The target is a type II toxin-antitoxin system VapC family toxin from the FCB group.

Target sequence: MDTGGAGEKAAVIVTPDASVILKWVLPGDDEQDTDAALSLRDEAVAGALDLVVPQLWIYEVGNTLARRFPDDAEELLASLADFGMTEARLDSNWRTRAIALSVRYGVAFYDAAYHSVALGCGGVFVTADERYVRRASSAGGISSLRLWRTP

Starting binder sequence: MSRRRRIRQLRRAIRAVNKEIRKVKYEIKKAKRRGDKAERFRLYEILFYLFGVRMRLVRELRRLLRSGR

Backbone model:
């Protein structure tokens, strides 16, 4: 039973997706989303948030870095991995939720994988993908990056 | 400012940022050996900022080099 409430003194659990993680290390053209992503990282550094991600995060981030920033990709990915976000184990409960989200809301499995991690640990999936948020908001446990505020 | 002077300025700035990156990486290794999680996280915040600075400088340098010599 996961209460996740602020009255329990536990840090809030957040699952950022690759779009949020990448903003921590890349110069951005959209400064509003970049500022929001950096604020979320700063709250995690301060201990107000615990960052929990599916293990696949590194494949998605690594693919983007290798394609778009080949000269920096290895160094950036190594530093993000060493930063040390908690990685959720991908068990049968995660798998069942991820498939159900993808099928019910018509969202990509990669995105649902992050959302499923958040739901499984009583946290919030934070993404810059506004279309995903609109489609799957009724499932709970999700916020757009722009609207995220640490409780 | 002339194109050549700006290129020299950018190269100097990139070298300075690389030196700071090396310093921060060394401090991260020290914090890891001590088990100082809070200091390690703070140092990564600095490192990520420095990566962004360097990438902007390199982007500008590449633009100048493409526009002519």
């Amino acid at each position: 039973m996961d209460t996740g409430g602020a009255g329990e003194k536990a840090a809030v659990i957040v699952t950022p997706d690759a779009s949020v993680i990448l903003k921590w290390v890349l110069p951005g053209d959209d400064e509003q989303d970049t500022d929001a992503a950096l604020s979320l990282r700063d709250e995690a550094v301060a201990g107000a948030l615990d960052l929990v991600v599916p293990q696949l995060w590194i494949y998605e981030v690594g693919n983007t870095l290798a394609r778009r920033f080949p000269d920096d990709a290895e160094e950036l990915l190594a530093s993000l991995a060493d930063f040390g976000m908690t990685e959720a184990r991908l068990d049968s409960n995660w798998r069942t939720r991820a498939i159900a989200l993808s099928v019910r809301y018509g969202v990509a499995f990669y995105d649902a994988a992050y959302h499923s991690v958040a739901l499984g640990c009583g946290g919030v999936f934070v993404t810059a993908d506004e279309r995903y948020v609109r489609r799957a908001s009724s499932a709970g446990g999700i916020s757009s990056l722009r609207l995220w505020r640490t409780p | 400012m002339s194109r050549r002077r700006r290129i020299r300025q950018l190269r100097r700035a990139i070298r300075a940022v690389n030196k700071e990156i090396r310093k921060v990486k060394y401090e991260i290794k020290k914090a890891k050996r001590r088990g100082d999680k809070a200091e390690r996280f703070r140092l990564y915040e600095i490192l990520f900022y420095l990566f962004g600075v360097r990438m902007r400088l390199v982007r500008e340098l590449r633009r100048l080099l493409r526009s002519g010599r």

Every structure and binding outcome described here comes from computation rather than measurement.

We begin by changing binder Phe51 to Leu. In the binder's second helix, this ring rests against target Glu75, Leu76 and Ser79. The design is predicted to bind worse than the start. Leucine still reaches Glu75 and Leu76 but loses Ser79, so the smaller side chain probably covers too little of this helical surface.

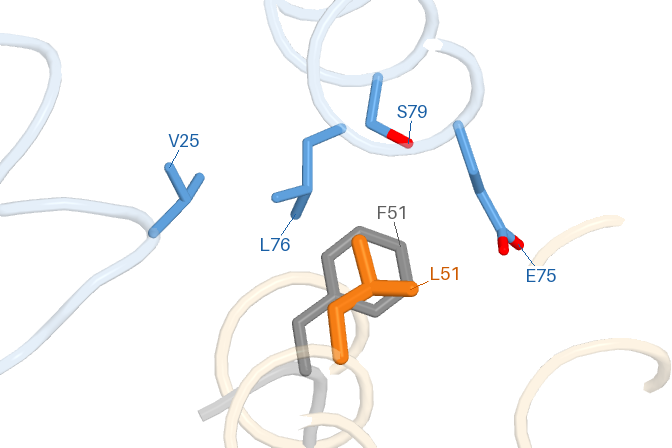
Binder Phe51 to Leu beside target Glu75, Leu76 and Ser79, with the old side chain gray, the new one orange and target residues blue. Throughout, dashed lines are the polar contacts of just the one model drawn; only those that persist from model to model count as bonds in the text.

One turn away, we take binder Phe48 to Leu. This phenylalanine nestles among target Val25, Arg41, Ser79, Leu80 and Phe83. The modelled interaction gets much weaker, and the binder has no reliable placement. Leucine is hydrophobic too, so the site probably needs the size and flat shape of the ring.

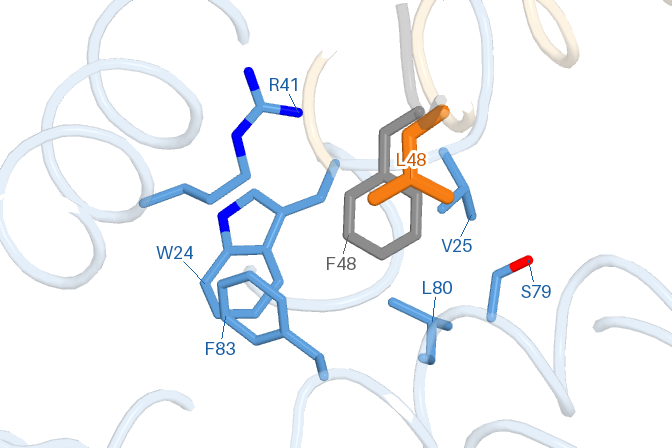
Binder Phe48 to Leu, with target Val25, Arg41, Leu80 and Phe83.

Next come binder Lys32 to Tyr, Arg40 to His and Tyr44 to Phe together. Lys32, in the first helix, forms a salt bridge with target Asp82, and Arg40, in the second, hydrogen-bonds to that residue's backbone. Tyr44 also hydrogen-bonds to Asp82 while lying against it, Ser79 and Phe83. The calculation disfavors the combination and leaves its position uncertain. Disrupting the polar bonds around Asp82 is a plausible cause, though we cannot single out one mutation.

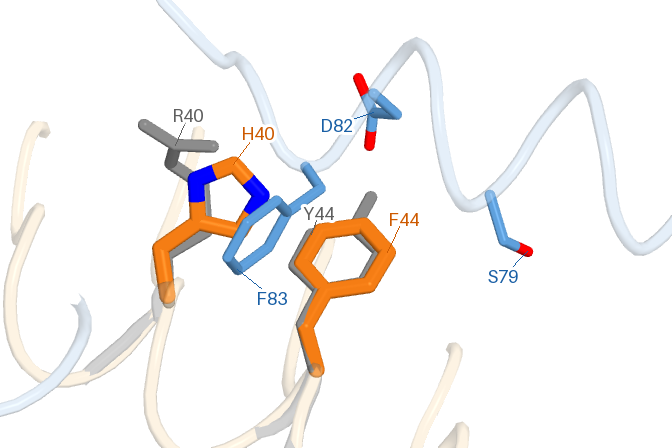
Binder Tyr44 to Phe and Arg40 to His, overlaid on the earlier pose near target Ser79, Asp82 and Phe83.

Now we combine binder Tyr44 to Asn, Phe48 to Leu and Met55 to Asp. The two rings cover the patch around target Phe83, while Met55, farther along the same helix, touches target Pro27, Phe69 and Leu76. Predicted binding is far worse, with no dependable docking. The mutation at 48 could suffice, given its result alone, but shrinking Tyr44 and placing a charge among nonpolar neighbors may add to the cost.

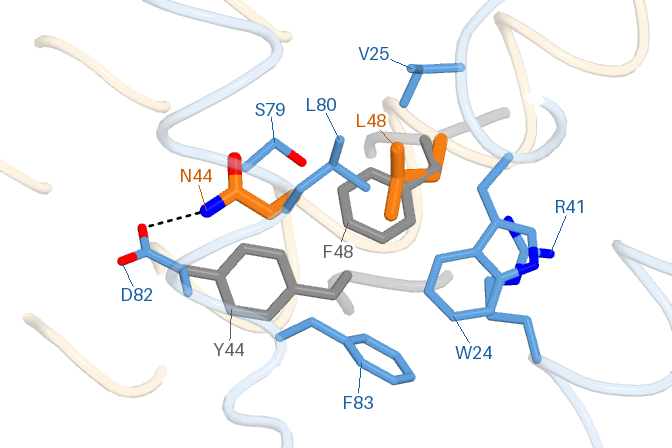
Binder Phe48 to Leu and Tyr44 to Asn, with target Val25, Leu80, Asp82 and Phe83.

Take binder Tyr44 to Met by itself, replacing the ring that lies on target Ser79, Asp82 and Phe83. The mutation is predicted to be harmful. The model is too uncertain to show new contacts, but methionine has neither the aromatic face nor the hydroxyl that bonds to Asp82, and either loss could matter.

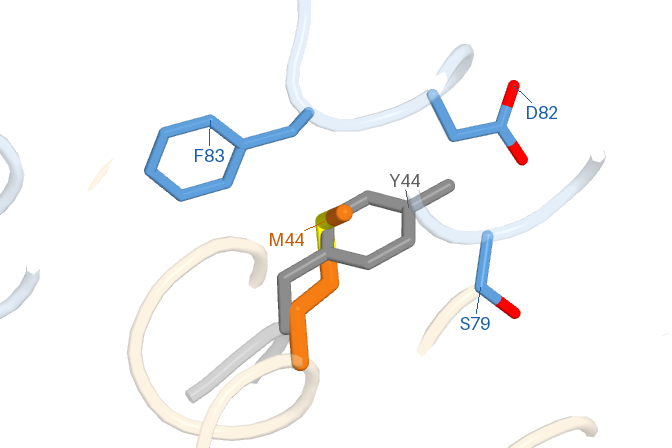
Binder Tyr44 to Met near target Ser79, Asp82 and Phe83.

Another design brings together binder Ile28 to Lys, Phe48 to Met and Met55 to Ile. Ile28, in the first helix, has no lasting target contact, whereas Phe48 sits by target Val25, Leu80 and Phe83, and Met55 by Pro27, Phe69 and Leu76. The calculation strongly disfavors this design and finds no trustworthy arrangement. That fits a need for the ring at 48, although the other mutations may contribute.

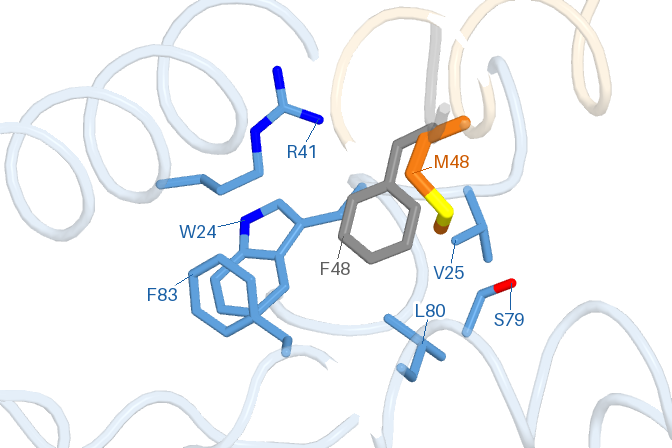
Binder Phe48 to Met among target Val25, Arg41, Leu80 and Phe83.

In the first helix, we change binder Lys25 to Tyr. The lysine lies along target Glu75 and forms a salt bridge with it. The modelled interaction becomes much weaker, and the binding geometry is unresolved. A bulky, neutral ring probably cannot stand in for a flexible positive side chain beside this acid.

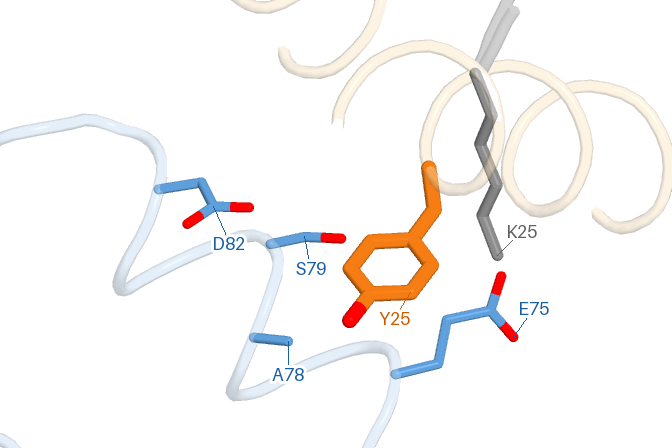
Binder Lys25 to Tyr near target Glu75, Ala78, Ser79 and Asp82.

What about binder Arg40 to Val? The arginine's contact is its hydrogen bond to the backbone of target Asp82. This design is predicted to bind worse, and it does not settle into a clear position. Valine's side chain cannot donate that bond and is less suited to a helix, either of which may explain the result.

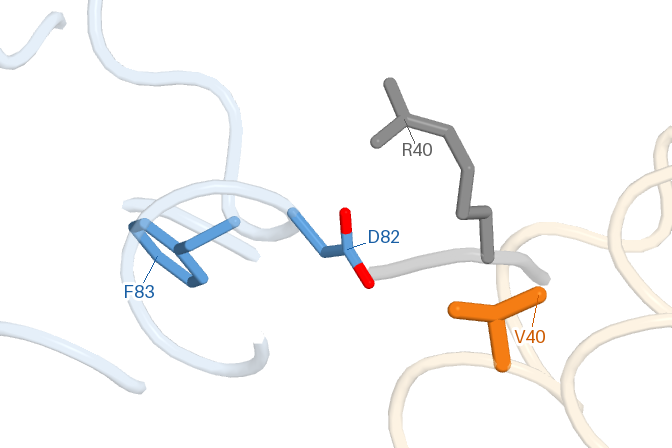
Binder Arg40 to Val beside target Asp82 and Phe83.

Farther down the second helix, we change binder Val58 to Lys, at a position with no persistent target contact. The modelled interaction gets stronger, and this design becomes the running best. Lys58 forms a salt bridge with Asp72 in a target loop, while the bridge from binder Arg62 to target Asp71 disappears. The longer, positive side chain seems to reach an acid that valine could not use, and the exchange appears worthwhile.

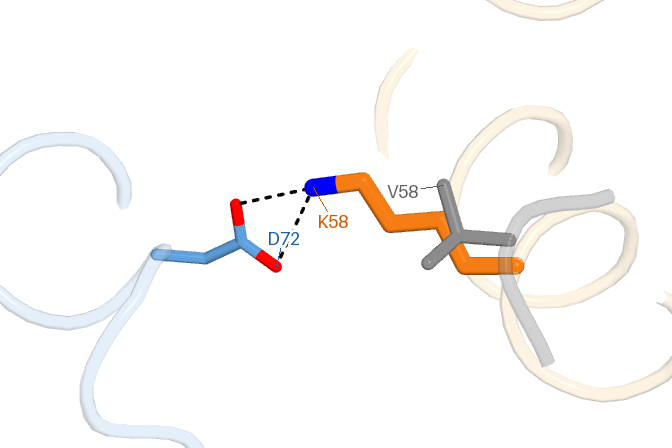
Binder Val58 to Lys beside target Asp72.

With Lys58 in place, we try binder Tyr49 to His, another position in the second helix without a regular partner on the target. The mutation is predicted to be harmless but brings no gain, so the running best keeps tyrosine. Histidine makes no lasting contact either, which probably explains the indifference.

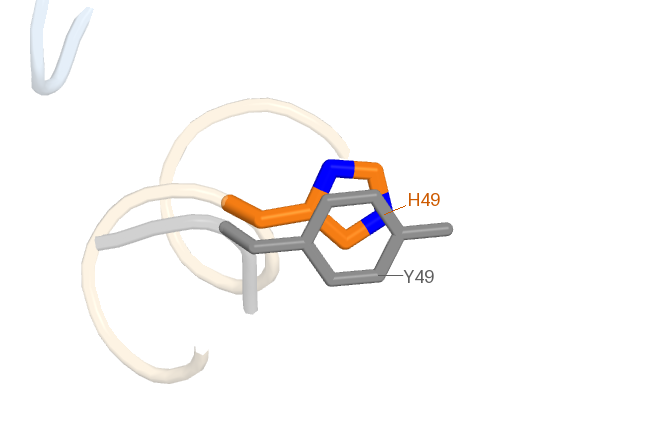
Binder Tyr49 to His, with no target residue near enough to be drawn.

We return to the ring against target Glu75, Leu76 and Ser79, changing binder Phe51 to Trp. The design is predicted to bind much worse than the running best, and its placement is unreliable. Tryptophan may simply be too large. Together with the leucine result, this suggests a site sensitive to size in both directions.

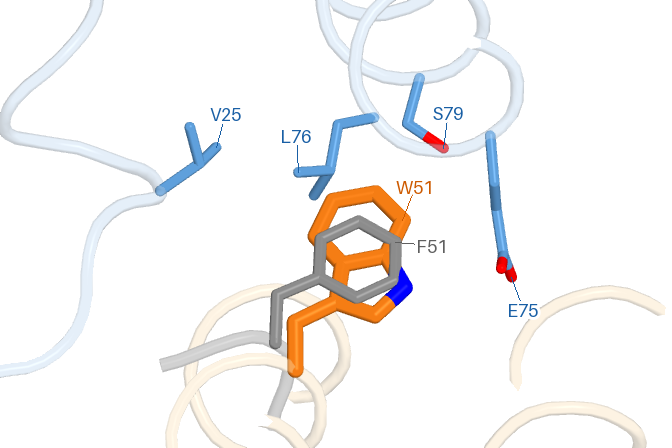
Binder Phe51 to Trp near target Val25, Glu75, Leu76 and Ser79.

Consider binder Arg5 to Glu, Tyr44 to Arg and Lys58 to Glu together. Arg5, early in the first helix, has no stable target contact; Tyr44 rests on target Ser79, Asp82 and Phe83; and Lys58 pairs with target Asp72. The combination is predicted to be very harmful, and no convincing complex emerges. Glu58 would face a like charge and position 44 loses its ring, but we cannot separate these effects.

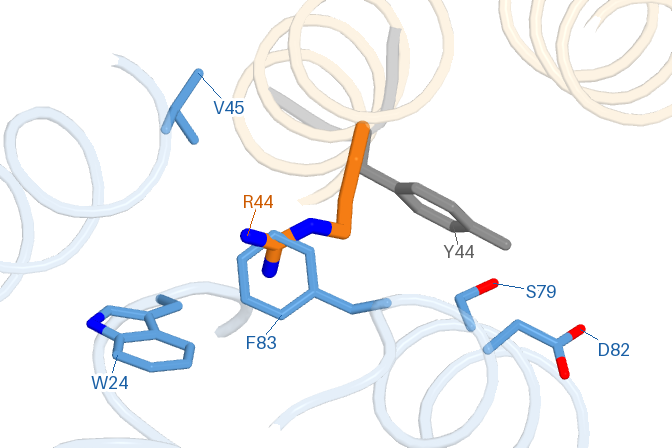
Binder Tyr44 to Arg, overlaid on the earlier pose near target Ser79, Asp82 and Phe83.

We revisit binder Phe48 to Leu, now in the presence of Lys58. The ring still sits among target Val25, Arg41, Ser79, Leu80 and Phe83. Once again the modelled interaction gets far weaker, with no well-defined docking. The bridge to Asp72 apparently cannot compensate for poorer filling of this site.

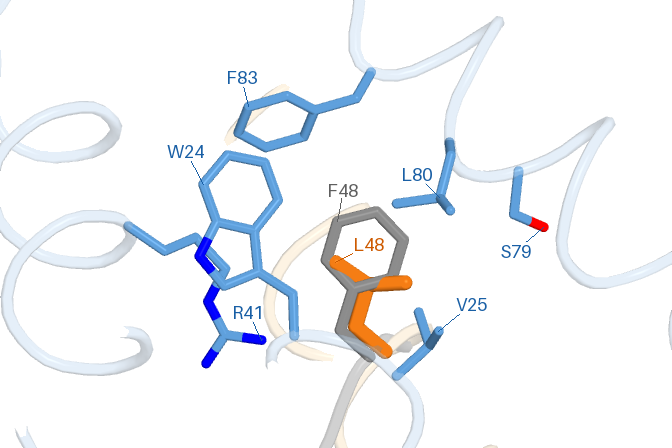
Binder Phe48 to Leu, with target Trp24, Val25, Leu80 and Phe83.

Now binder Met55 goes to Leu. In the running best, the methionine touches target Leu26, Pro27, Phe69 and Asp72, all in loops. The calculation favors this design, and we carry it forward. Leucine keeps the same partners, and elsewhere binder Glu45 gains a salt bridge to target Arg41. The local contacts do not explain the gain, though a less flexible side chain may cost less to hold in place.

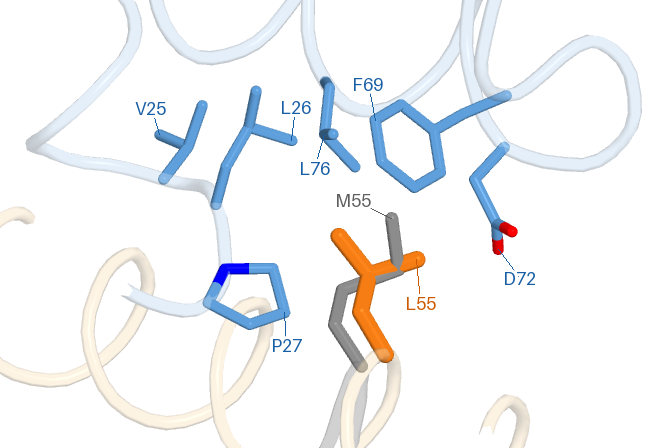
Binder Met55 to Leu among target Leu26, Pro27, Phe69 and Asp72.

We then combine binder Phe51 to Arg, Arg54 to Lys and Leu55 to Thr. Phe51 lies on target Glu75, Leu76 and Ser79, Arg54 forms salt bridges with target Asp72 and Glu75, and Leu55 meets the loops around Pro27 and Phe69. The design is predicted to bind far worse and cannot be placed with confidence. Plausibly, it gives up too much nonpolar surface, and lysine may span the acids less well than arginine. The individual effects remain unknown.

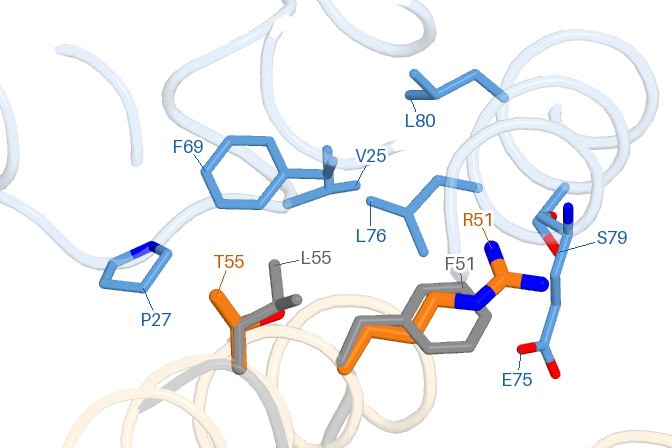
Binder Phe51 to Arg and Leu55 to Thr, overlaid on the earlier pose near target Pro27, Phe69, Glu75 and Leu76.

Next is binder Glu45 to Ala, in the second helix. The glutamate has a salt bridge to target Arg41 but also lies near the negative target Asp42. The mutation is predicted to be helpful, giving a new running best. Alanine sits against Arg41, and a backbone hydrogen bond appears between binder Gly52 and target Val25. Relieving the repulsion, perhaps with a closer fit, seems to outweigh the lost bridge.

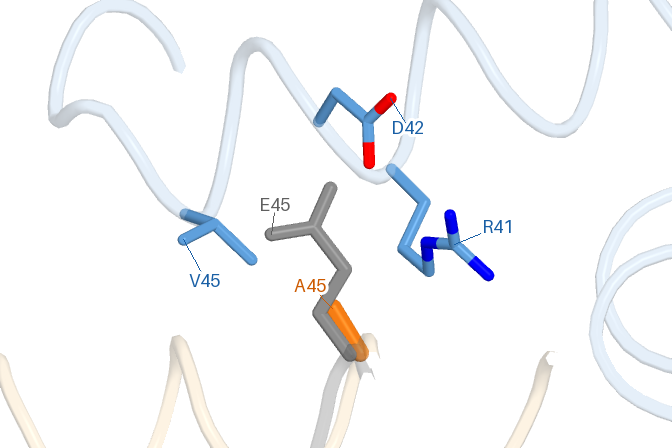
Binder Glu45 to Ala near target Arg41, Asp42 and Val45.

Along the same helix, we make binder Phe41 to Met, Phe51 to Leu and Arg59 to Glu. Phe41 touches target Val45 and Phe83, Phe51 touches Glu75, Leu76 and Ser79, and Arg59 touches Pro27. The modelled interaction gets stronger, and all three mutations enter the running best. Met41 keeps its partners and adds target Ala44, Leu51 loses Ser79, and Glu59 has no lasting contact. Binder Arg42 now meets target Val45 and Phe48 meets target Arg41, while the Gly52 hydrogen bond and Leu55's contact with target Leu26 disappear. The binder may be settling slightly differently, but no single mutation earns the credit. Leu51 was disfavored alone in the starting design, so it may be offset here or better suited to this background.

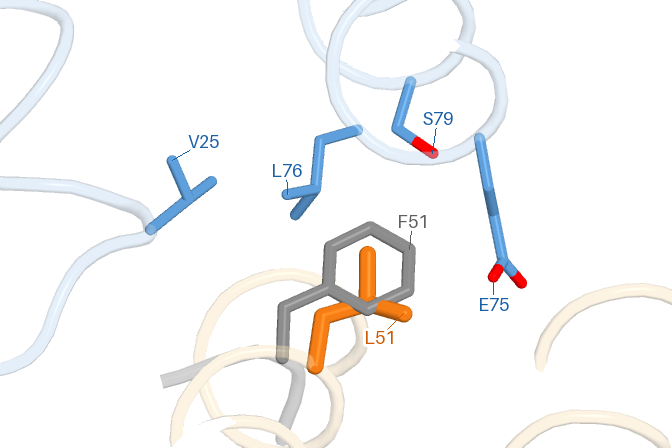
Binder Phe51 to Leu beside target Val25, Glu75, Leu76 and Ser79.

From there, we change binder Met41 to Arg, replacing the side chain against target Ala44, Val45 and Phe83. The calculation disfavors it, so methionine stays. Arginine keeps Val45 and Phe83 and hydrogen-bonds to the backbone of target Phe83 and Gly84, but loses Ala44. Binder Leu55 regains target Leu26, while Arg40 loses its bond to target Asp82 and Arg42 leaves target Val45. The new bonds apparently do not repay these losses and the cost of bringing a charge onto a nonpolar patch.

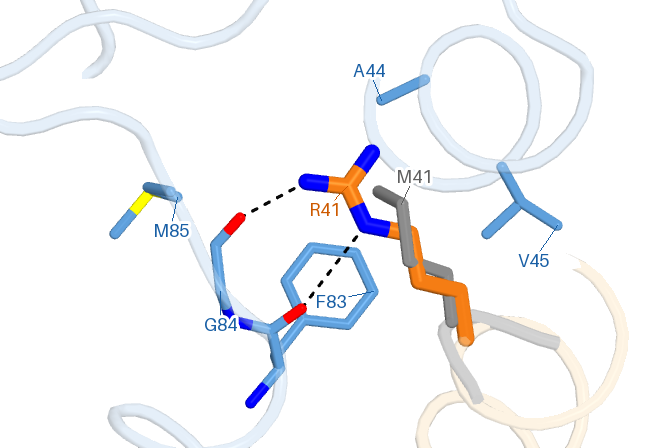
Binder Met41 to Arg near target Ala44, Val45, Phe83 and Gly84.

The best design overall therefore carries Phe41 to Met, Glu45 to Ala, Phe51 to Leu, Met55 to Leu, Val58 to Lys and Arg59 to Glu. It is predicted to bind far better than the start, with a confidently modelled interface.

Final binder sequence: MSRRRRIRQLRRAIRAVNKEIRKVKYEIKKAKRRGDKAERMRLYAILFYLLGVRLRLKEELRRLLRSGR

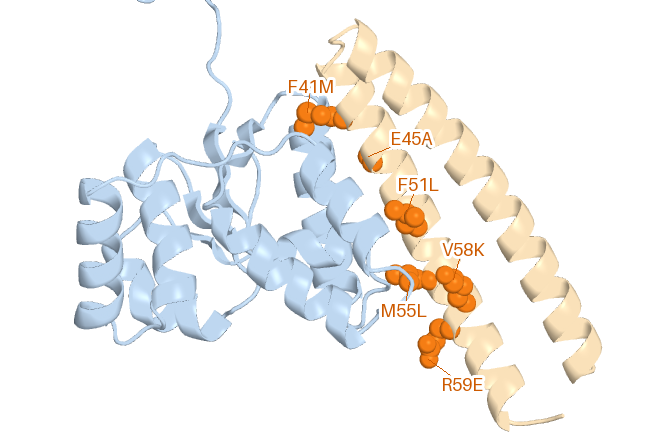
The whole final complex, with the target pale blue, the binder pale orange and side chains that differ from the start as orange spheres.

So what does this target want? The predictions favor a largely hydrophobic stripe along the binder's second helix, centered on Phe48 against target Trp24, Val25, Arg41, Ser79, Leu80 and Phe83. Beside it, they favor Tyr44, which offers both a ring and a hydrogen bond to target Asp82. Position 41 suits a nonpolar side chain, 45 a small neutral one, and 55 a leucine against the target loops. Position 51 takes phenylalanine or, in the final combination, leucine.

Around that stripe, the calculations favor positive binder residues facing the target's acids: Lys25 at Glu75, Arg40 at the backbone of Asp82, and Lys58 at Asp72. Binder Lys32 and Arg54 also supply salt bridges, though neither is tested alone. The predictions argue against losing the rings at 44 and 48, enlarging 51 to tryptophan, putting arginine at 41, stripping the charge from 25 or 40, and leaving an acid at 45 beside target Asp42.